# Mutating a nanobody against a Terrabacteria transcriptional regulator

The target was a transcriptional regulator from the Terrabacteria group, possibly a single domain of it: MEKYHMCPKFENAFELLGKRWTGLIIRTLLNGQKRFSDIAEAIPNMSARMLTERFKELEEEGIIIRKVYPETPVRIEYELTEKGLDLQAVMDEIQKWAEKWN

The starting nanobody, numbered sequentially along its chain, was: QVQLVETGGGLVQPGGSLRLSCTASGFTISDYFMTWYRQAPGKQRELVAVIDDDGTPINYTDSVRGRFTISRDNTKNMVYLQMNSLKPEDTAVYYCNVADSNSWGQGTQVTVSS

The two are predicted to dock like this:
């Protein structure tokens, strides 16, 4: 009872969310950005390689899905899944904390 | 300077094959989805194929499905379009590009004629 034990599910959540750029990428998607170039522009210090790697991780975790529209030029969009949209409340609480203390 | 150069076009008979190449310089294609487009005289440019960053083709226009194959070699910074069973309707200037880009090179002419 005296010792704190980290919840494995909470630990796993932070293995994902604690990676550099991941929170900002999710925030831009929640704001409505859908295209690689738009997300990269919103986070100018993040390299294209890093965004590509984070997108693969988020796809693997079921947070986003990729959609291809055969337009000219082709339109490739990333959308939050139901699992990804549930992070809205998490990001809102982080934002409230950041506004209070920064 | 970011540059994409298309090569490999030419004159071929119906039923023939060509392999187009796209050489990128000034950036590394491995981070990007790559595309091929074509434009026939008097027509709008149309999407032909899309390949993801891992080398998996993710889209083909219906008229080329089963006949054309997009591929990439990230170590050489190149994208390819293998065109088999060519038809006169495939006659066009072919362009490669990074997905989402509106910047176009000169392309390579493919002419399918008997």
């Amino acid at each position: 009872m005296e010792k704190y034990h980290m919840c494995p599910k909470f630990e796993n959540a932070f293995e994902l969310l604690g990676k550099r750029w991941t929170g900002l990428i999710i925030r831009t998607l929640l704001n409505g950005q859908k295209r690689f170039s738009d997300i990269a522009e919103a986070i100018p210090n993040m390299s294209a390689r890093m965004l590509t790697e984070r997108f693969k991780e988020l796809e693997e975790e079921g947070i986003i899905i990729r959609k291809v529209y055969p337009e000219t030029p082709v339109r490739i969009e990333y959308e939050l899944t139901e699992k990804g949209l549930d992070l809205q409340a998490v990001m809102d609480e982080i934002q409230k904390w950041a506004e209070k203390w920064n | 300077q970011v540059q994409l150069v298309e090569t490999g076009g030419g004159l071929v008979q119906p039923g023939g094959s060509l392999r187009l190449s796209c050489t990128a310089s000034g950036f590394t294609i491995s981070d990007y989805f790559m595309t091929w487009y074509r434009q026939a005289p008097g027509k709008q440019r149309e999407l032909v194929a899309v390949i993801d960053d891992d080398g998996t083709p993710i889209n083909y226009t219906d008229s080329v499905r089963g006949r054309f194959t997009i591929s990439r070699d990230n170590t050489k910074n190149m994208v390819y379009l293998q065109m088999n069973s060519l038809k006169p309707e495939d006659t066009a200037v072919y362009y490669c590009n990074v997905a989402d880009s509106n910047s176009w090179g000169q392309g390579t002419q493919v002419t399918v004629s008997s």

None of these nanobodies was made or assayed, so every structure and binding effect below is a prediction.

1. The first variant was D53E, in the nanobody's CDR2. The starting design could not be placed reliably on the target, so D53 had no contacts to report. Predicted affinity was essentially unchanged, and the starting design remained the current lead. Glutamate kept the negative charge and added a little reach, but the binding mode was still uncertain.

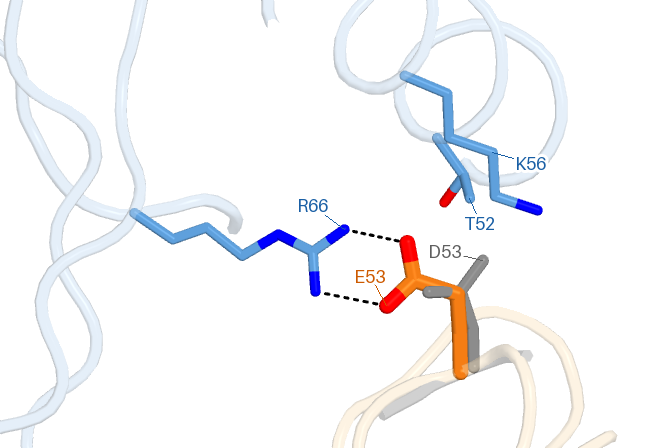
D53E near target T52, K56 and R66, with the old side chain in gray, the new one in orange and target residues in blue. These views use one predicted model apiece and draw its polar contacts as dashes; the text follows the consensus of the predictions, so the two can differ.

2. I58M, also in CDR2, swapped a branched hydrophobic side chain with no established partner for a flexible, unbranched one. The mutation was predicted to be damaging and was dropped. This variant had no dependable placement either, so contacts could not explain the result.

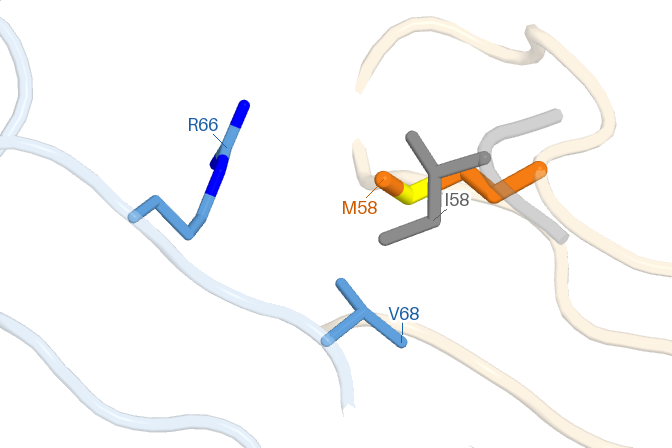
I58M with target residues R66 and V68.

3. D100T removed a negative charge from CDR3, where the aspartate's contacts were likewise unknown. Predicted affinity was lower, and the starting design stayed in place. The charge may have been useful, but without a trustworthy model of the complex that was only a guess.

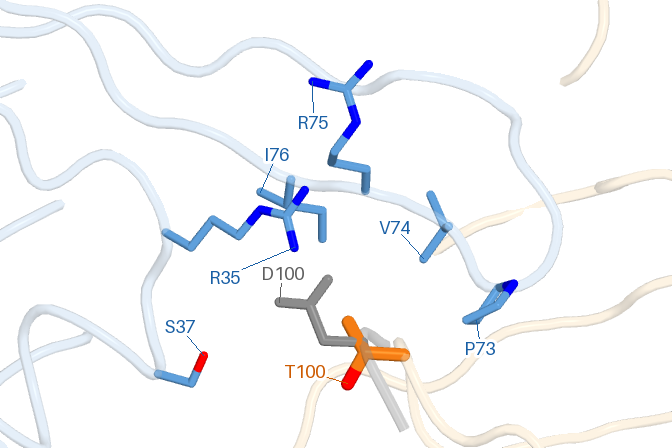
D100T with target R35, S37 and the stretch from P73 to I76.

4. N59Y replaced a small polar CDR2 residue, again without known contacts, with a large aromatic one. It was predicted to stabilize the complex greatly and became the current lead. The nanobody now settled into a defined position, with Y59 lying against target V68, in a strand, and P70, in the adjoining loop. A broad ring suits such nonpolar side chains, and covering them probably helped anchor the nanobody.

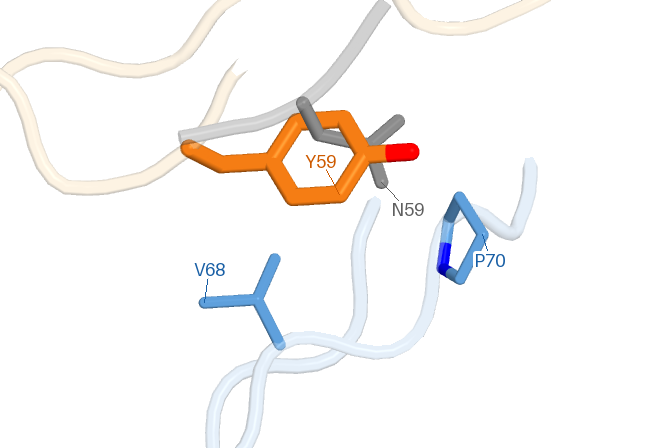
N59Y with target residues V68 and P70.

5. D100S shortened and neutralized the CDR3 aspartate, which in the current lead only grazed target P73. The variant was predicted to destabilize the complex and was set aside. Serine brushed target P73 and V74, while larger changes occurred elsewhere. Nanobody D52 switched its salt bridge from target K56 to R66, and I58 gained contact with target V68. Nanobody F33 left target F36, and D53 lost its hydrogen bond to target T52. Since threonine had also fared poorly, the aspartate may have helped orient the nanobody despite touching so little.

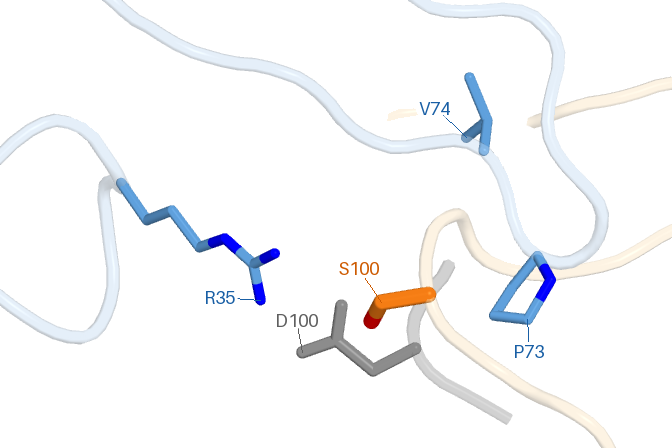
D100S with target residues R35, P73 and V74.

6. Y59F took only the hydroxyl off the CDR2 tyrosine that rested on target V68 and P70. Predicted affinity was much lower, so tyrosine stayed. The phenylalanine ring still covered both residues, but nanobody F33 lost target F36, and nanobody T56 lost its hydrogen bond to target K56. The hydroxyl had shown no hydrogen bond to the target, so the local contacts did not account for so large an effect. It may have influenced how the ring, and the rest of CDR2, was seated.

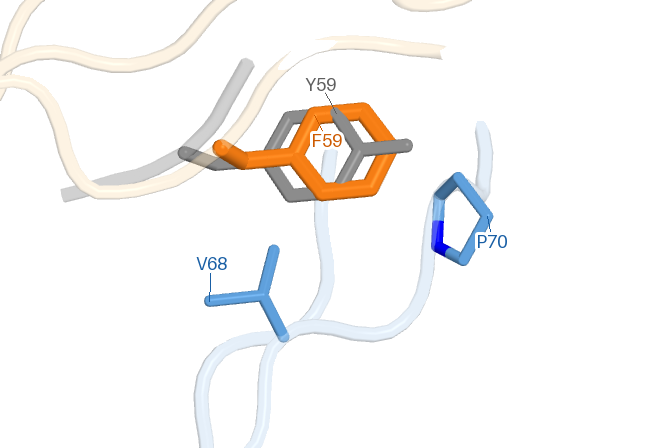
Y59F with target residues V68 and P70.

7. Y59L put an aliphatic side chain in place of the same ring over target V68 and P70. This was predicted to be severely damaging and was discarded. Leucine reached P70 but not V68, and the interface rearranged. Nanobody F33 moved from target F36 to R66, and D31 picked up contact with target R49 and a backbone hydrogen bond to T52. The salt bridge from nanobody D52 to target K56 disappeared, as did the hydrogen bond from D53 to target T52. Hydrophobicity alone seemed insufficient at position 59.

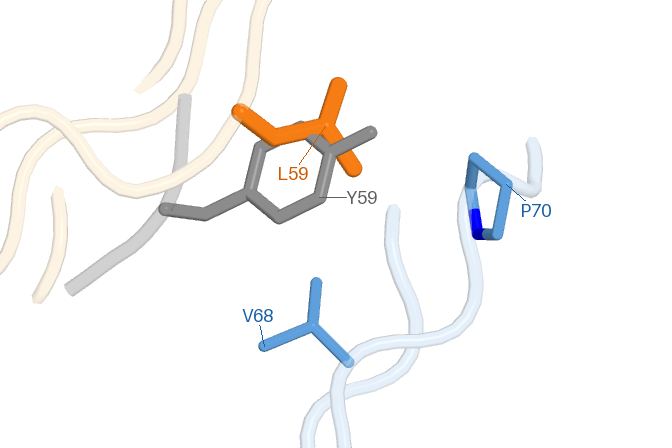
Y59L with target residues V68 and P70.

8. D31S, in CDR1, changed an aspartate that made only glancing contact with target A48. The complex was predicted to be strongly destabilized, and the current lead was kept. Serine skimmed target T52 instead. Nanobody F33 traded target F36 for R66, D52 turned its salt bridge from target K56 to R66, and D53 paired with K56 while losing its hydrogen bond to target T52. The new salt bridges apparently did not make up for the shift. The charge on D31 may have helped position CDR1 near the target's positively charged R49.

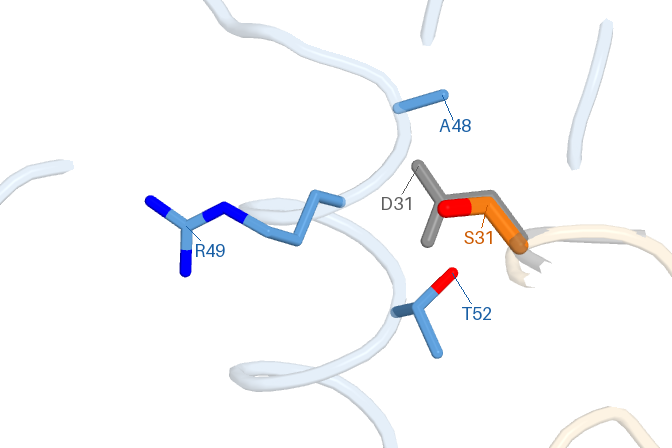
D31S with target A48, R49 and T52, the old binder laid onto the new pose.

9. A99I enlarged a CDR3 alanine that lightly touched target P73 and V74. Predicted affinity fell sharply, and alanine was retained. Isoleucine did pack against target V74 and I76, but nanobody F33 lost target F36, and D53 lost its hydrogen bond to target T52. The extra bulk probably nudged the nanobody out of place, gaining local packing at the expense of its neighbors.

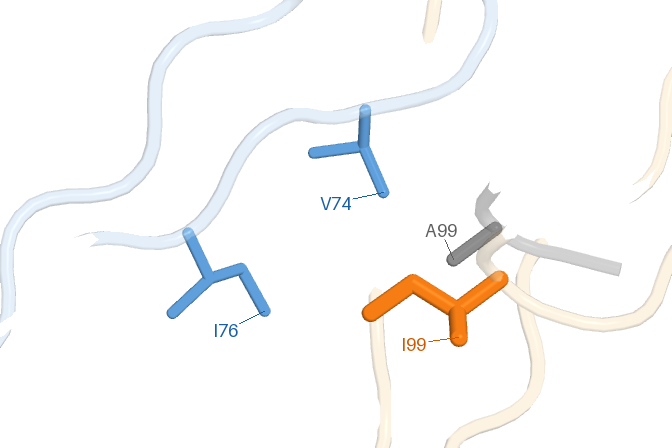
A99I with target residues V74 and I76.

10. D54T replaced a CDR2 aspartate that formed a salt bridge with target K56. The mutation was predicted to be advantageous, and N59Y+D54T became the current lead. Threonine held on to K56 through a hydrogen bond and also packed against target R49 and T52, along the same helix. With both a hydroxyl and a methyl group, it could serve polar and nonpolar partners at once. The lost charge may have been dispensable because nanobody D52 already paired with that lysine.

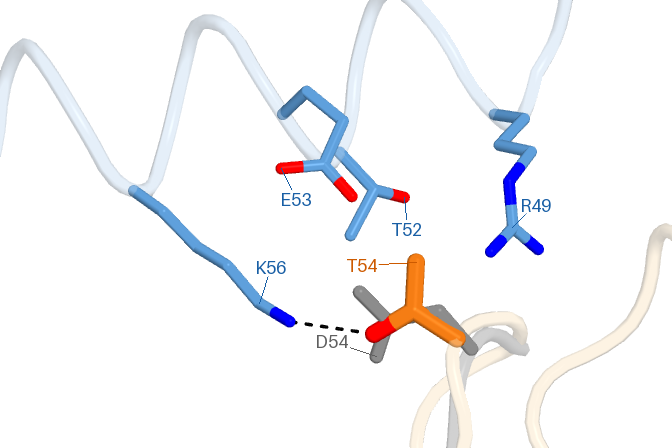
D54T with target residues R49, T52, E53 and K56.

11. D53N turned the neighboring CDR2 aspartate, which packed against target T52 and hydrogen bonded to it, into an amide. Predicted affinity was higher, making N59Y+D54T+D53N the current lead. Asparagine kept the hydrogen bond to T52 and added one to the backbone of target A48. Unlike a charged aspartate, an amide can donate a hydrogen bond to a backbone carbonyl, which plausibly explained the gain. The earlier glutamate, tried in a design with no settled position, had also lacked that ability.

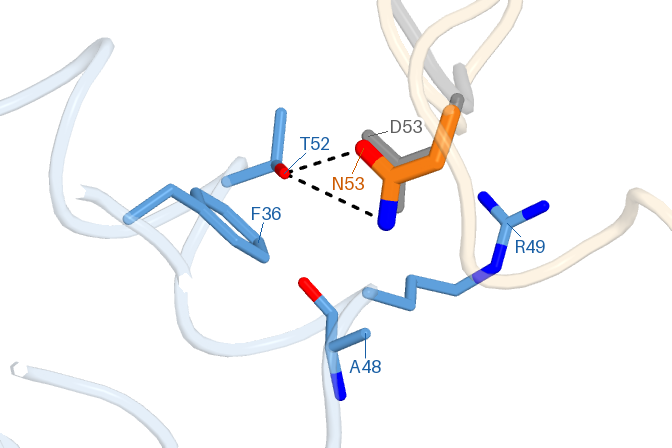
D53N with target residues F36, A48, R49 and T52.

12. Y59W offered a larger ring system in place of the tyrosine on target V68 and P70. It was predicted to be tolerated, with no clear gain, so the current lead kept tyrosine. Tryptophan covered the same residues. Both it and tyrosine are large aromatics bearing a polar group, a combination that asparagine, phenylalanine and leucine lack. That may be what this position needed, although tryptophan was tried in a later background than the others.

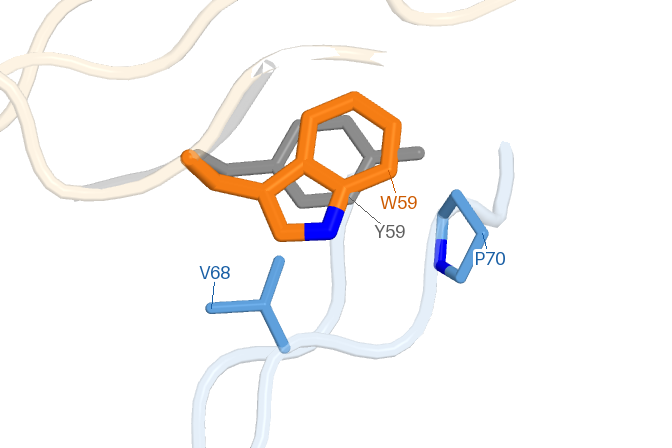
Y59W with target residues V68 and P70.

13. I58Y introduced an aromatic ring where the CDR2 isoleucine leaned on target R66. The change was predicted to destabilize the complex and was not carried forward. Tyrosine also lay against R66 and found no new partner, so the contacts gave no clear explanation. Together with the methionine result, this suggested a preference for a compact, branched side chain.

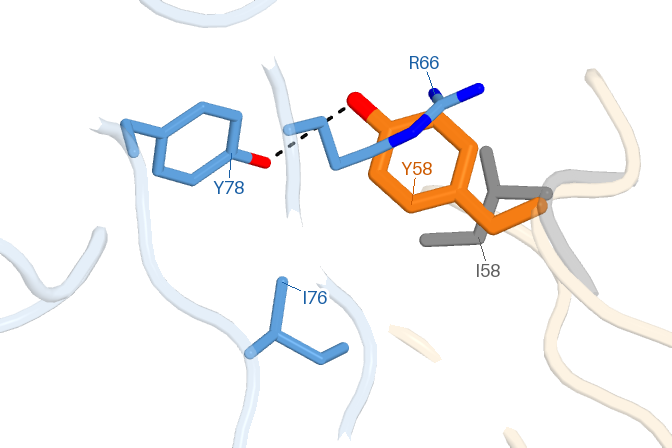
I58Y with target residues R66, I76 and Y78.

14. D52Q lengthened and neutralized the CDR2 aspartate that held a salt bridge to target K56. Predicted affinity dropped, and the aspartate stayed. Glutamine made only faint contact with target T52, R66 and Y78. Along with the salt bridge, the hydrogen bonds from nanobody T54 and T56 to target K56 were lost. The charge on D52 probably held the lysine where both threonines could reach it.

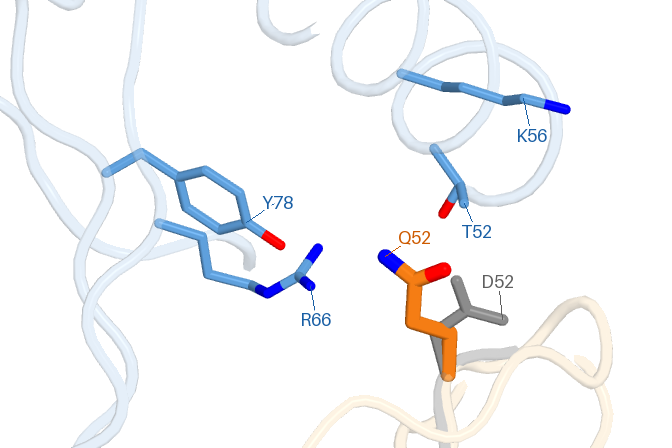
D52Q with target residues T52, K56, R66 and Y78.

15. F33H altered the CDR1 phenylalanine that nestled against target F36 and I76. It was predicted to be damaging, leaving the current lead unchanged. Histidine kept contact with F36 but no longer packed against I76. Its smaller, more polar ring was likely a poorer match for these hydrophobic side chains.

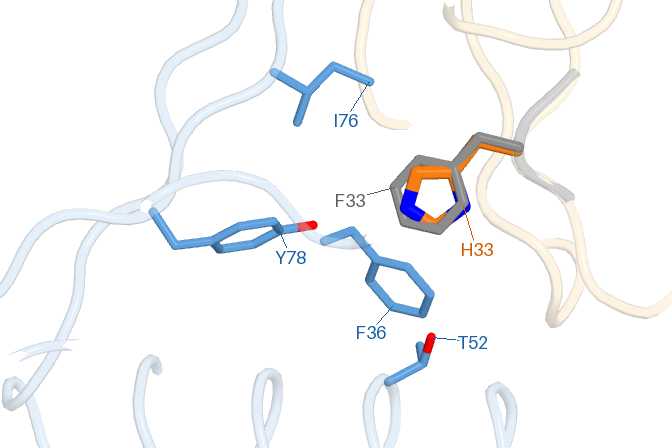
F33H with target residues F36, T52, I76 and Y78.

16. S101H placed a larger side chain at a CDR3 serine that just brushed target P73. Predicted affinity hardly moved, and serine was kept. Histidine touched P73 just as lightly, suggesting that this position lay at the edge of the interface.

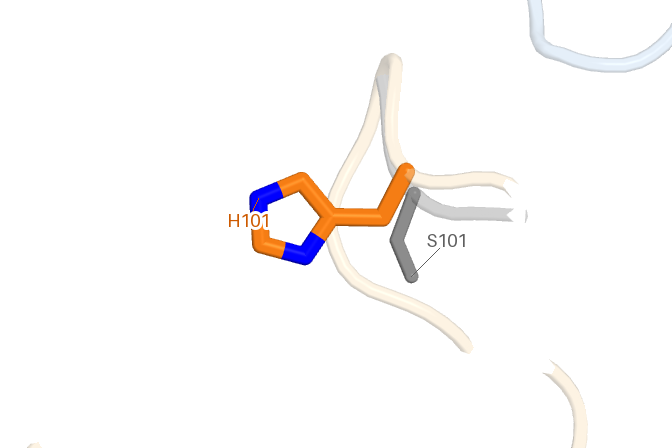
S101H, with no target residue close enough to be drawn.

The best design overall was N59Y+D54T+D53N, with all of its mutations in CDR2. It had a confidently modelled interface and a far higher predicted affinity than the starting nanobody.

Its sequence was: QVQLVETGGGLVQPGGSLRLSCTASGFTISDYFMTWYRQAPGKQRELVAVIDNTGTPIYYTDSVRGRFTISRDNTKNMVYLQMNSLKPEDTAVYYCNVADSNSWGQGTQVTVSS

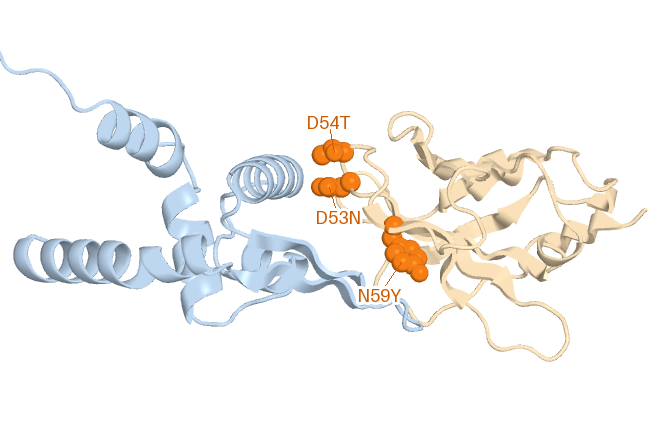
The whole final complex, with the target in pale blue, the nanobody in pale orange and the side chains that differ from the start as orange spheres.

Against this target, the predictions favor aromatic packing at two sites. Nanobody position 59, over target V68 and P70, did best with tyrosine or tryptophan, while position 33, against target F36 and I76, preferred phenylalanine to histidine. Nanobody I58 supplied compact packing against target R66.

Along the target helix from A48 to K56, the predictions favor one well-placed charge surrounded by neutral polar groups. Nanobody D52 paired with target K56, supported by hydrogen bonds from T54 and T56, while N53 bonded to target T52 and the backbone of A48. The target loop from P70 to V74 was held by nanobody N102 and framework residues Y37, R45, L47 and W104, none of which was varied.

The predictions argue against neutralizing nanobody D31, D52 or D100, adding bulk at positions 58 or 99, and using phenylalanine or leucine at 59. They also favor keeping nanobody F33 against target F36, since every variant that lost that contact had lower predicted affinity, even when it gained others.